# Design review: a minibinder against a Colletotrichum DRBM domain-containing protein

The target was a DRBM domain-containing protein from Colletotrichum, possibly a single domain of it.

Target sequence: MSASSYNSQAGTWQERLKDACREANIHPPVFQIVSDRRGGRTAWSSRVTVHGRTLSARFWYDGKNINNAKEDAAEMALNYLTGSNPSWSGSYKST

Starting binder sequence: PFDEDLAEDVEDLAILANAIAEDGRENRESIIRFAEADIRRMDDPATRAEARRLLRQFARAADGGDSRSARRIIRQMRNLYRDIRRKVRRSQ

Folding the sequences together gives this model.
């Protein structure tokens, strides 16, 4: 039973988020791509909307790395759904 | 200058076309903002008018949930950019 040494968990924040939404019987996540040209080169980021709430990726990425922006946003949204202290959730009993 | 940035913008339009396939209505404003910045930098008034016409058609398609038409219109914008780049390459 020792033949399974491959990494089975890599690159799956979007899949985990989609699965979490399905299990909670809410609509699948919806991603929005955003861009910023002020620095002369286009930088890209993403937001994701889950159950009426929008979470933002933490960082800006090159266009070829836009999937990393979506993974970043998905991680933030999954943390929000699981109660892992997203910036607006209020964690345990604050206002 | 704008013309030297067109290769990057062609690639960025491919990114936008994929975003339409996944979440077209939600990416409507981001795509419009990106294209408007390019249009403001176009030198030729006829080219700007055509680009704005395509963008208006895109906005209607995206707002109506017609992702197939919206993607087709973004590809037409990519062709317009490619034609601009081809003219610049010939002048070098």
């Amino acid at each position: 039973m020792s033949a399974s040494s491959y990494n089975s968990q890599a690159g799956t924040w979007q899949e985990r988020l989609k699965d979490a939404c399905r299990e909670a019987n809410i609509h699948p996540p919806v991603f929005q791509i955003v861009s910023d040209r002020r620095g002369g080169r286009t930088a890209w980021s993403s937001r994701v909307t889950v159950h009426g709430r929008t979470l933002s990726a933490r960082f800006w990425y090159d266009g070829k790395n836009i999937n990393n922006a979506k993974e970043d946003a998905a991680e933030m949204a999954l943390n929000y759904l699981t109660g892992s202290n997203p910036s607006w959730s209020g964690s345990y009993k604050s206002t | 200058p704008f013309d030297e940035d067109l290769a990057e913008d062609v690639e960025d339009l491919a990114i936008l076309a994929n975003a339409i396939a996944e979440d077209g209505r939600e990416n409507r404003e981001s795509i419009i903002r990106f294209a408007e910045a390019d249009i403001r930098r176009m030198d030729d008034p006829a080219t700007r008018a055509e680009a704005r016409r395509l963008l208006r058609q895109f906005a209607r398609a995206a707002d109506g949930g017609d992702s197939r038409s919206a993607r087709r219109i973004i590809r037409q914008m990519r062709n317009l950019y490619r034609d601009i780049r081809r003219k610049v390459r010939r002048s070098q």

Every structure and effect reported here was predicted by computation, not measured.

## 1. D9E and L16I

With D9E and L16I applied, binding to the target was predicted to be reduced. In the starting design, binder D9 formed a salt bridge with target R37, and binder L16 rested against target W44. The variant could not be placed reliably on the target. Both substitutions preserved chemical character, so side-chain length or shape may have mattered at one or both sites.

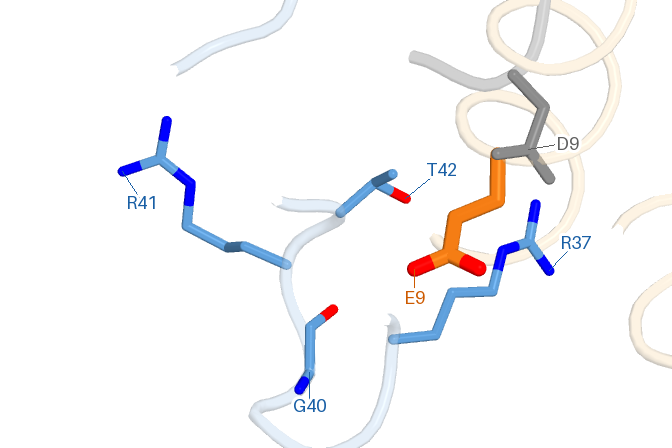
D9E overlaid on the parent pose, with the old side chain in gray, the new one in orange and target R37, G40, R41 and T42 in blue. The close-ups each come from a single predicted structure, whose polar contacts are dashed; only those that persist from model to model count as bonds in the text.

## 2. E26D and D38L

Introducing E26D and D38L into the binder left its predicted affinity about unchanged. The shorter binder D26 still touched target V30, while L38 gave up the salt bridge to target R37. Binder D9 traded its own bridge to R37 for a hydrogen bond to target T42, and binder D23 gained a bridge to target K70. These and other shifts may have offset one another. The starting design remained the parent sequence.

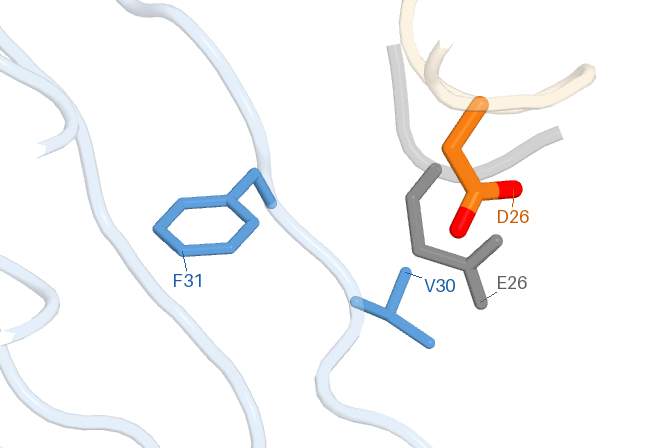
E26D beside target V30 and F31.

## 3. A19G and E26L

A19G with E26L was a predicted loss for binding. Binder A19 had made no consistent target contact, and E26 had lain against target V30. No dependable pose emerged for the variant. Glycine may have loosened the first helix, or leucine may have suited position 26 less well than an acidic side chain.

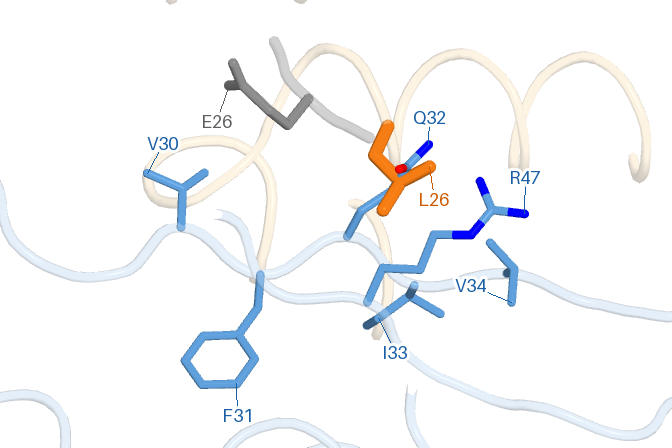
E26L overlaid on the parent pose, near target V30, F31, Q32 and R47.

## 4. D23V and E26M

One would expect the D23V and E26M variant to bind more weakly than the parent sequence. Both original residues touched target V30, and binder D23, in a loop, also hydrogen-bonded to the backbone of target F31. A valine side chain cannot make that bond. This was a plausible cause, although the variant's placement was uncertain and E26M may have contributed.

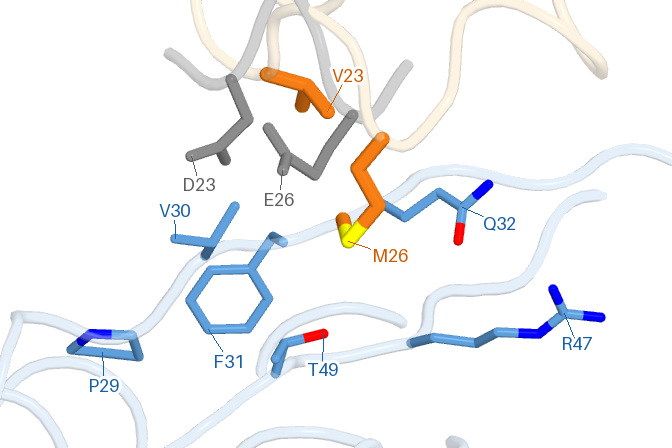
D23V and E26M overlaid on the parent pose, near target P29, V30, F31 and Q32.

## 5. E8W and R41E

With the binder carrying E8W and R41E, the modelled complex appeared less stable than that of the parent sequence. Binder E8 had formed a salt bridge with target R41, while the binder's own R41 sat near the like-charged target R37. Reversing that charge might have eased repulsion, but tryptophan removed the salt bridge at the same time. No reliable pose was available to show which change did the harm.

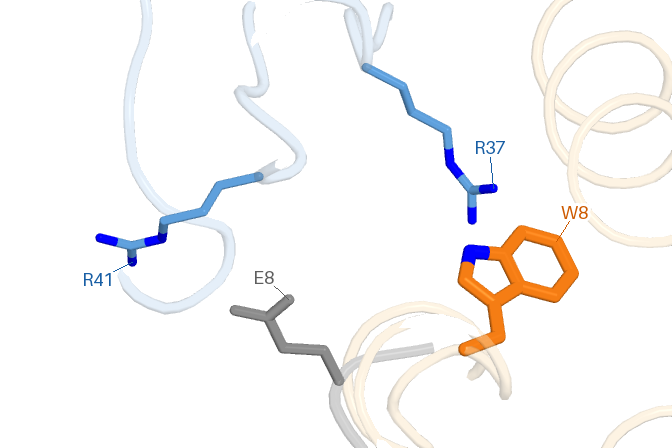
E8W overlaid on the parent pose, near target R37 and R41.

## 6. D23E and N27T

According to the prediction, the D23E and N27T variant bound worse than the parent sequence. Binder D23 had hydrogen-bonded to the backbone of target F31, and binder N27 to that of both F31 and I33. The variant had no well-defined position. Bonds to a strand's backbone demand precise geometry, which a longer glutamate or a shorter, branched threonine may have missed.

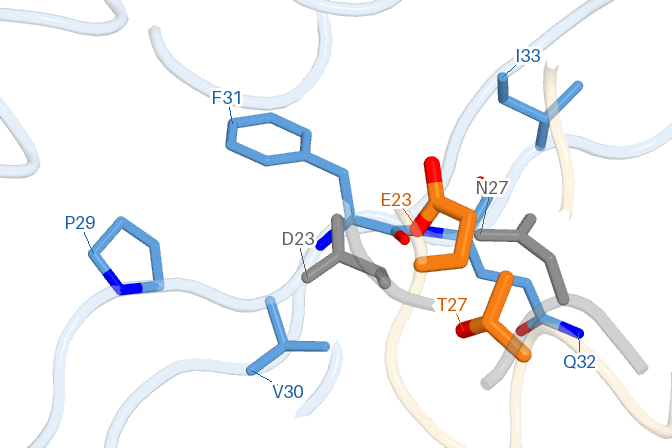
N27T and D23E overlaid on the parent pose, along target P29 through I33.

## 7. L16F and D38Q

With L16F and D38Q applied, predicted binding was greatly enhanced. Binder L16 had touched only target W44, whereas F16 reached both W44 and I33, and binder I20 now met I33 too. Binder Q38 made no lasting contact in place of the salt bridge to target R37. Among other shifts, binder D9 gained a hydrogen bond to target T42, and binder E8 lost its bridge to target R41.

The larger aromatic ring probably filled the hydrophobic patch better, outweighing the lost charge pairs, though neither substitution was tested alone. This variant became the parent sequence.

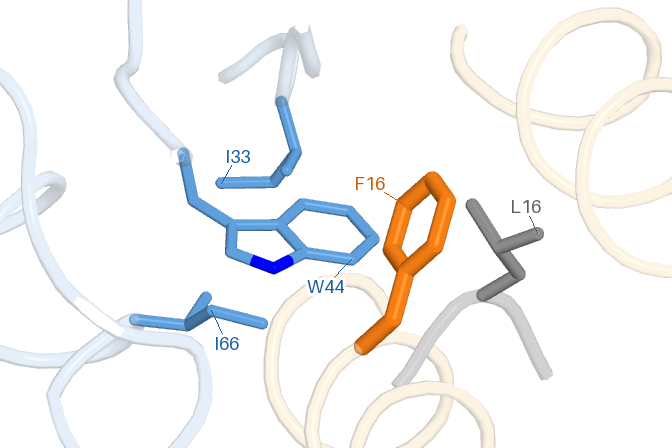
L16F with target I33, W44 and I66.

## 8. E22S and N27D

Introducing E22S and N27D sharply decreased the binder's computed affinity. In the parent sequence, E22 formed a salt bridge with target K18, and N27 bonded to the backbone of target F31 and I33. The variant could not be positioned with confidence. An asparagine side chain both donates and accepts hydrogen bonds, while aspartate only accepts, so the backbone pairing may have failed along with the salt bridge.

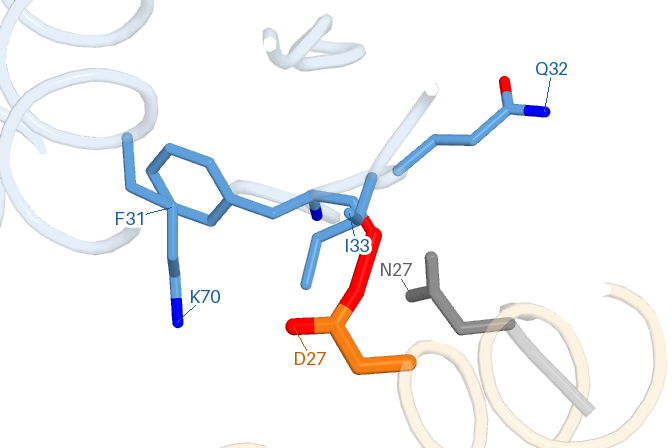
N27D with target F31, Q32, I33 and K70.

## 9. I15Y and N27T

I15Y with N27T was a large loss for predicted binding. Binder I15 had leaned on target I66, and binder N27 had held the backbone of target F31 and I33. The new contacts could not be established. This was the third unfavorable variant lacking N27, which suggested that its amide mattered, although each had carried a second substitution.

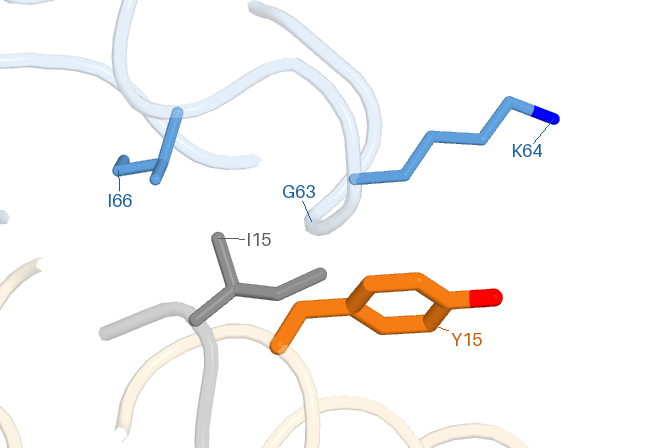
I15Y with target G63, K64 and I66.

## 10. D12N and R41E

One would expect the D12N and R41E variant to bind far more weakly than the parent sequence. Binder D12 had hydrogen-bonded to target W44 and lain against both W44 and G63, and binder R41 was still near target R37. No trustworthy pose was found. Asparagine may have disturbed the bond to W44, but R41E had now appeared in two unfavorable variants and could equally have been responsible.

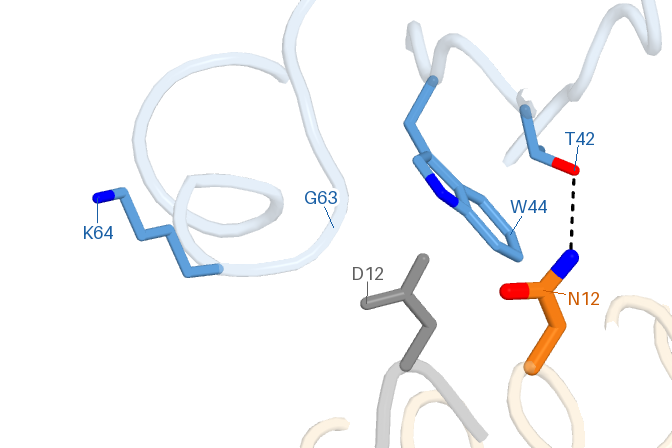
D12N with target T42, W44, G63 and K64.

## 11. E26Y and R41L

With the binder carrying E26Y and R41L, the modelled complex appeared far less stable than that of the parent sequence. Binder E26 had touched target V30, and leucine at binder position 41 removed the positive charge near target R37. The variant's placement was unresolved. Tyrosine may have fitted poorly, or binder R41 may have had a role that its target contacts did not reveal.

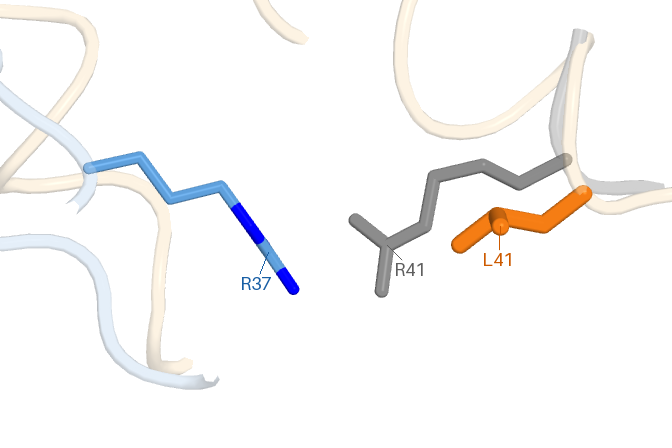
Binder R41L overlaid on the parent pose, near target R37.

## 12. E8F and I15Y

According to the prediction, the E8F and I15Y variant bound better than the parent sequence. Binder E8 no longer had a stable partner, whereas F8 lay against target R41, a pairing that can benefit from the attraction between an aromatic ring and a cation. Binder Y15 contacted target G63 and K64 instead of I66. Binder A19 also gained contact with target I33, while binder D12 lost touch with target G63.

The two rings could not be credited separately, but tyrosine was evidently tolerated here, which pointed further toward N27T as the problem in variant 9. Both substitutions passed into the parent sequence.

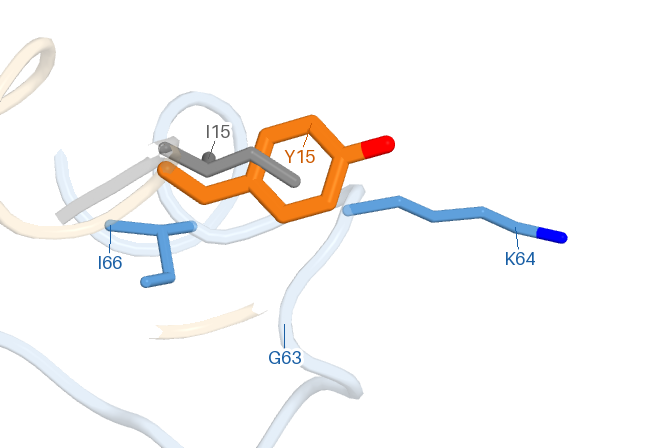
I15Y beside target G63, K64 and I66.

## 13. A19L and R82E

With A19L and R82E applied, binding was predicted to be greatly reduced. Binder A19 had been tucked against target I33 and I66, with its backbone hydrogen-bonded to target K70. Binder R82, in the fourth helix, had no regular target contact. Leucine probably overfilled the space around the alanine, although the pose was uncertain and an effect of the charge reversal could not be excluded.

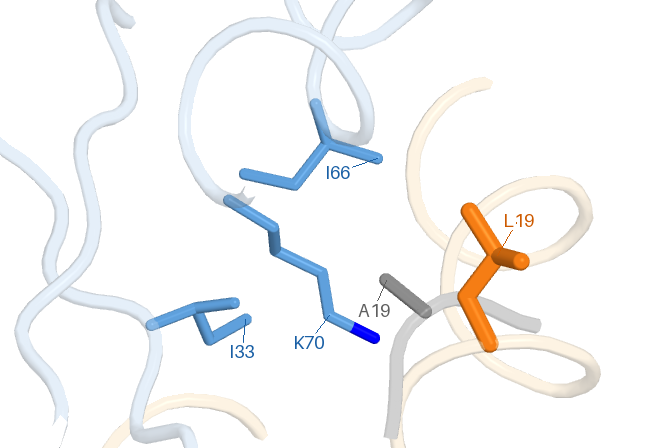
A19L with target I33, I66 and K70.

## 14. A19R and D23N

Introducing A19R and D23N into the binder greatly decreased its predicted affinity. Arginine put a long, charged side chain where alanine had met target I33 and I66, close to the positive target K70. D23N removed the charge from a binder residue bonded to the backbone of target F31. Either could explain why no convincing pose was obtained.

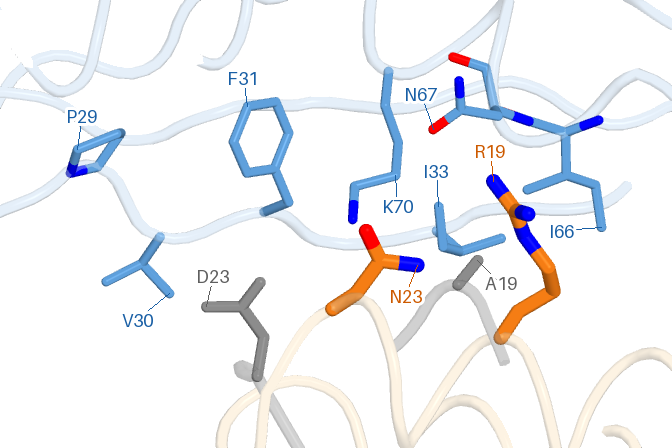
A19R and D23N overlaid on the parent pose, near target F31, I33, I66 and K70.

## 15. D5A and F34K

D5A with F34K was a large predicted loss for binding. Binder D5 had touched target G40, and binder F34, in the second helix, had rested on target W44. The variant found no clear position. Replacing an aromatic neighbor of W44 with a charged lysine seemed the likelier cause, though D5A was not ruled out.

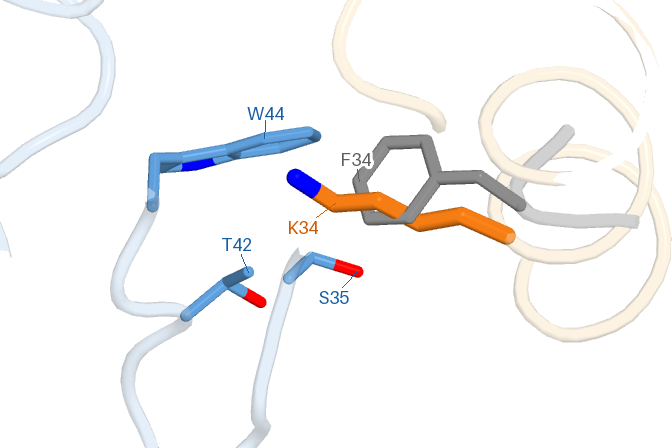
F34K overlaid on the parent pose, near target S35, T42 and W44.

## 16. E11L and A35G

One would expect the E11L and A35G variant to bind more tightly than the parent sequence. Neither binder position, in the first and second helices respectively, made a persistent target contact before or after. Binder N27 stopped touching target Q32 but kept its hydrogen bonds to the target backbone. The contacts did not explain the gain. Both substitutions were kept.

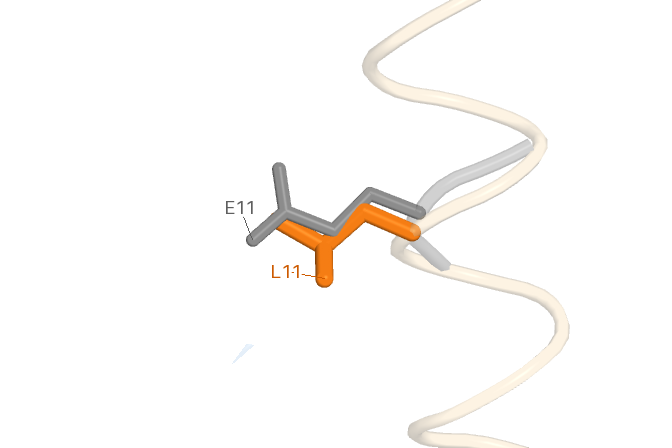
E11L, with no target residue close enough to be drawn.

## The best design

Variant 16 was the best overall and was predicted to bind far better than the starting design, with a confidently modelled interface. It carried E8F, E11L, I15Y, L16F, A35G and D38Q.

Final binder sequence: PFDEDLAFDVLDLAYFANAIAEDGRENRESIIRFGEAQIRRMDDPATRAEARRLLRQFARAADGGDSRSARRIIRQMRNLYRDIRRKVRRSQ

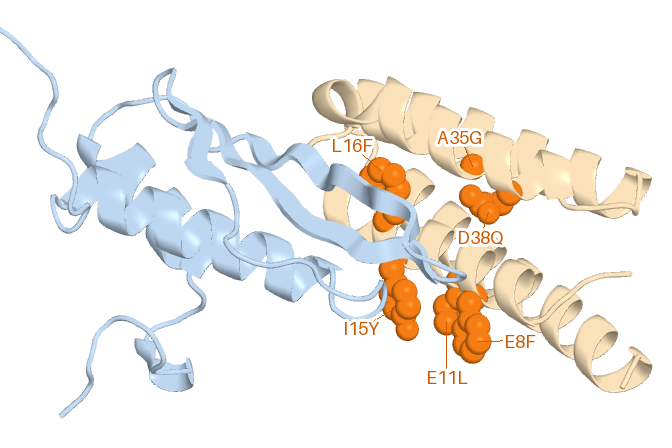
The final complex, with the target in pale blue, the binder in pale orange and the side chains that differ from the start as orange spheres.

## What this target wants from a binder

The predictions favored hydrophobic cover over target I33 and W44, supplied by binder F16, I20 and F34, with a small alanine at binder position 19 against target I33 and I66. They also favored a further pair of aromatics, binder F8 on target R41 and binder Y15 on target G63 and K64.

The favored polar contacts used short side chains. Binder D23 and N27 bonded to the backbone of the target strand, binder D12 to target W44, and binder D9 to target R37 and T42. Beside target V30, only acidic residues at binder position 26 appeared in variants that held their ground. The salt bridges from binder positions 8 and 38 were dispensable.

The predictions disfavored variants that replaced binder D23 or N27, even conservatively, exchanged A19 for glycine or a bulky residue, or put lysine at position 34. Variants replacing binder R41 also fared worse, despite its like charge with target R37. Because all substitutions came in pairs, these preferences remained inferences, with the most repeated support for keeping binder A19, D23 and N27, along with R41 and an acidic residue at position 26.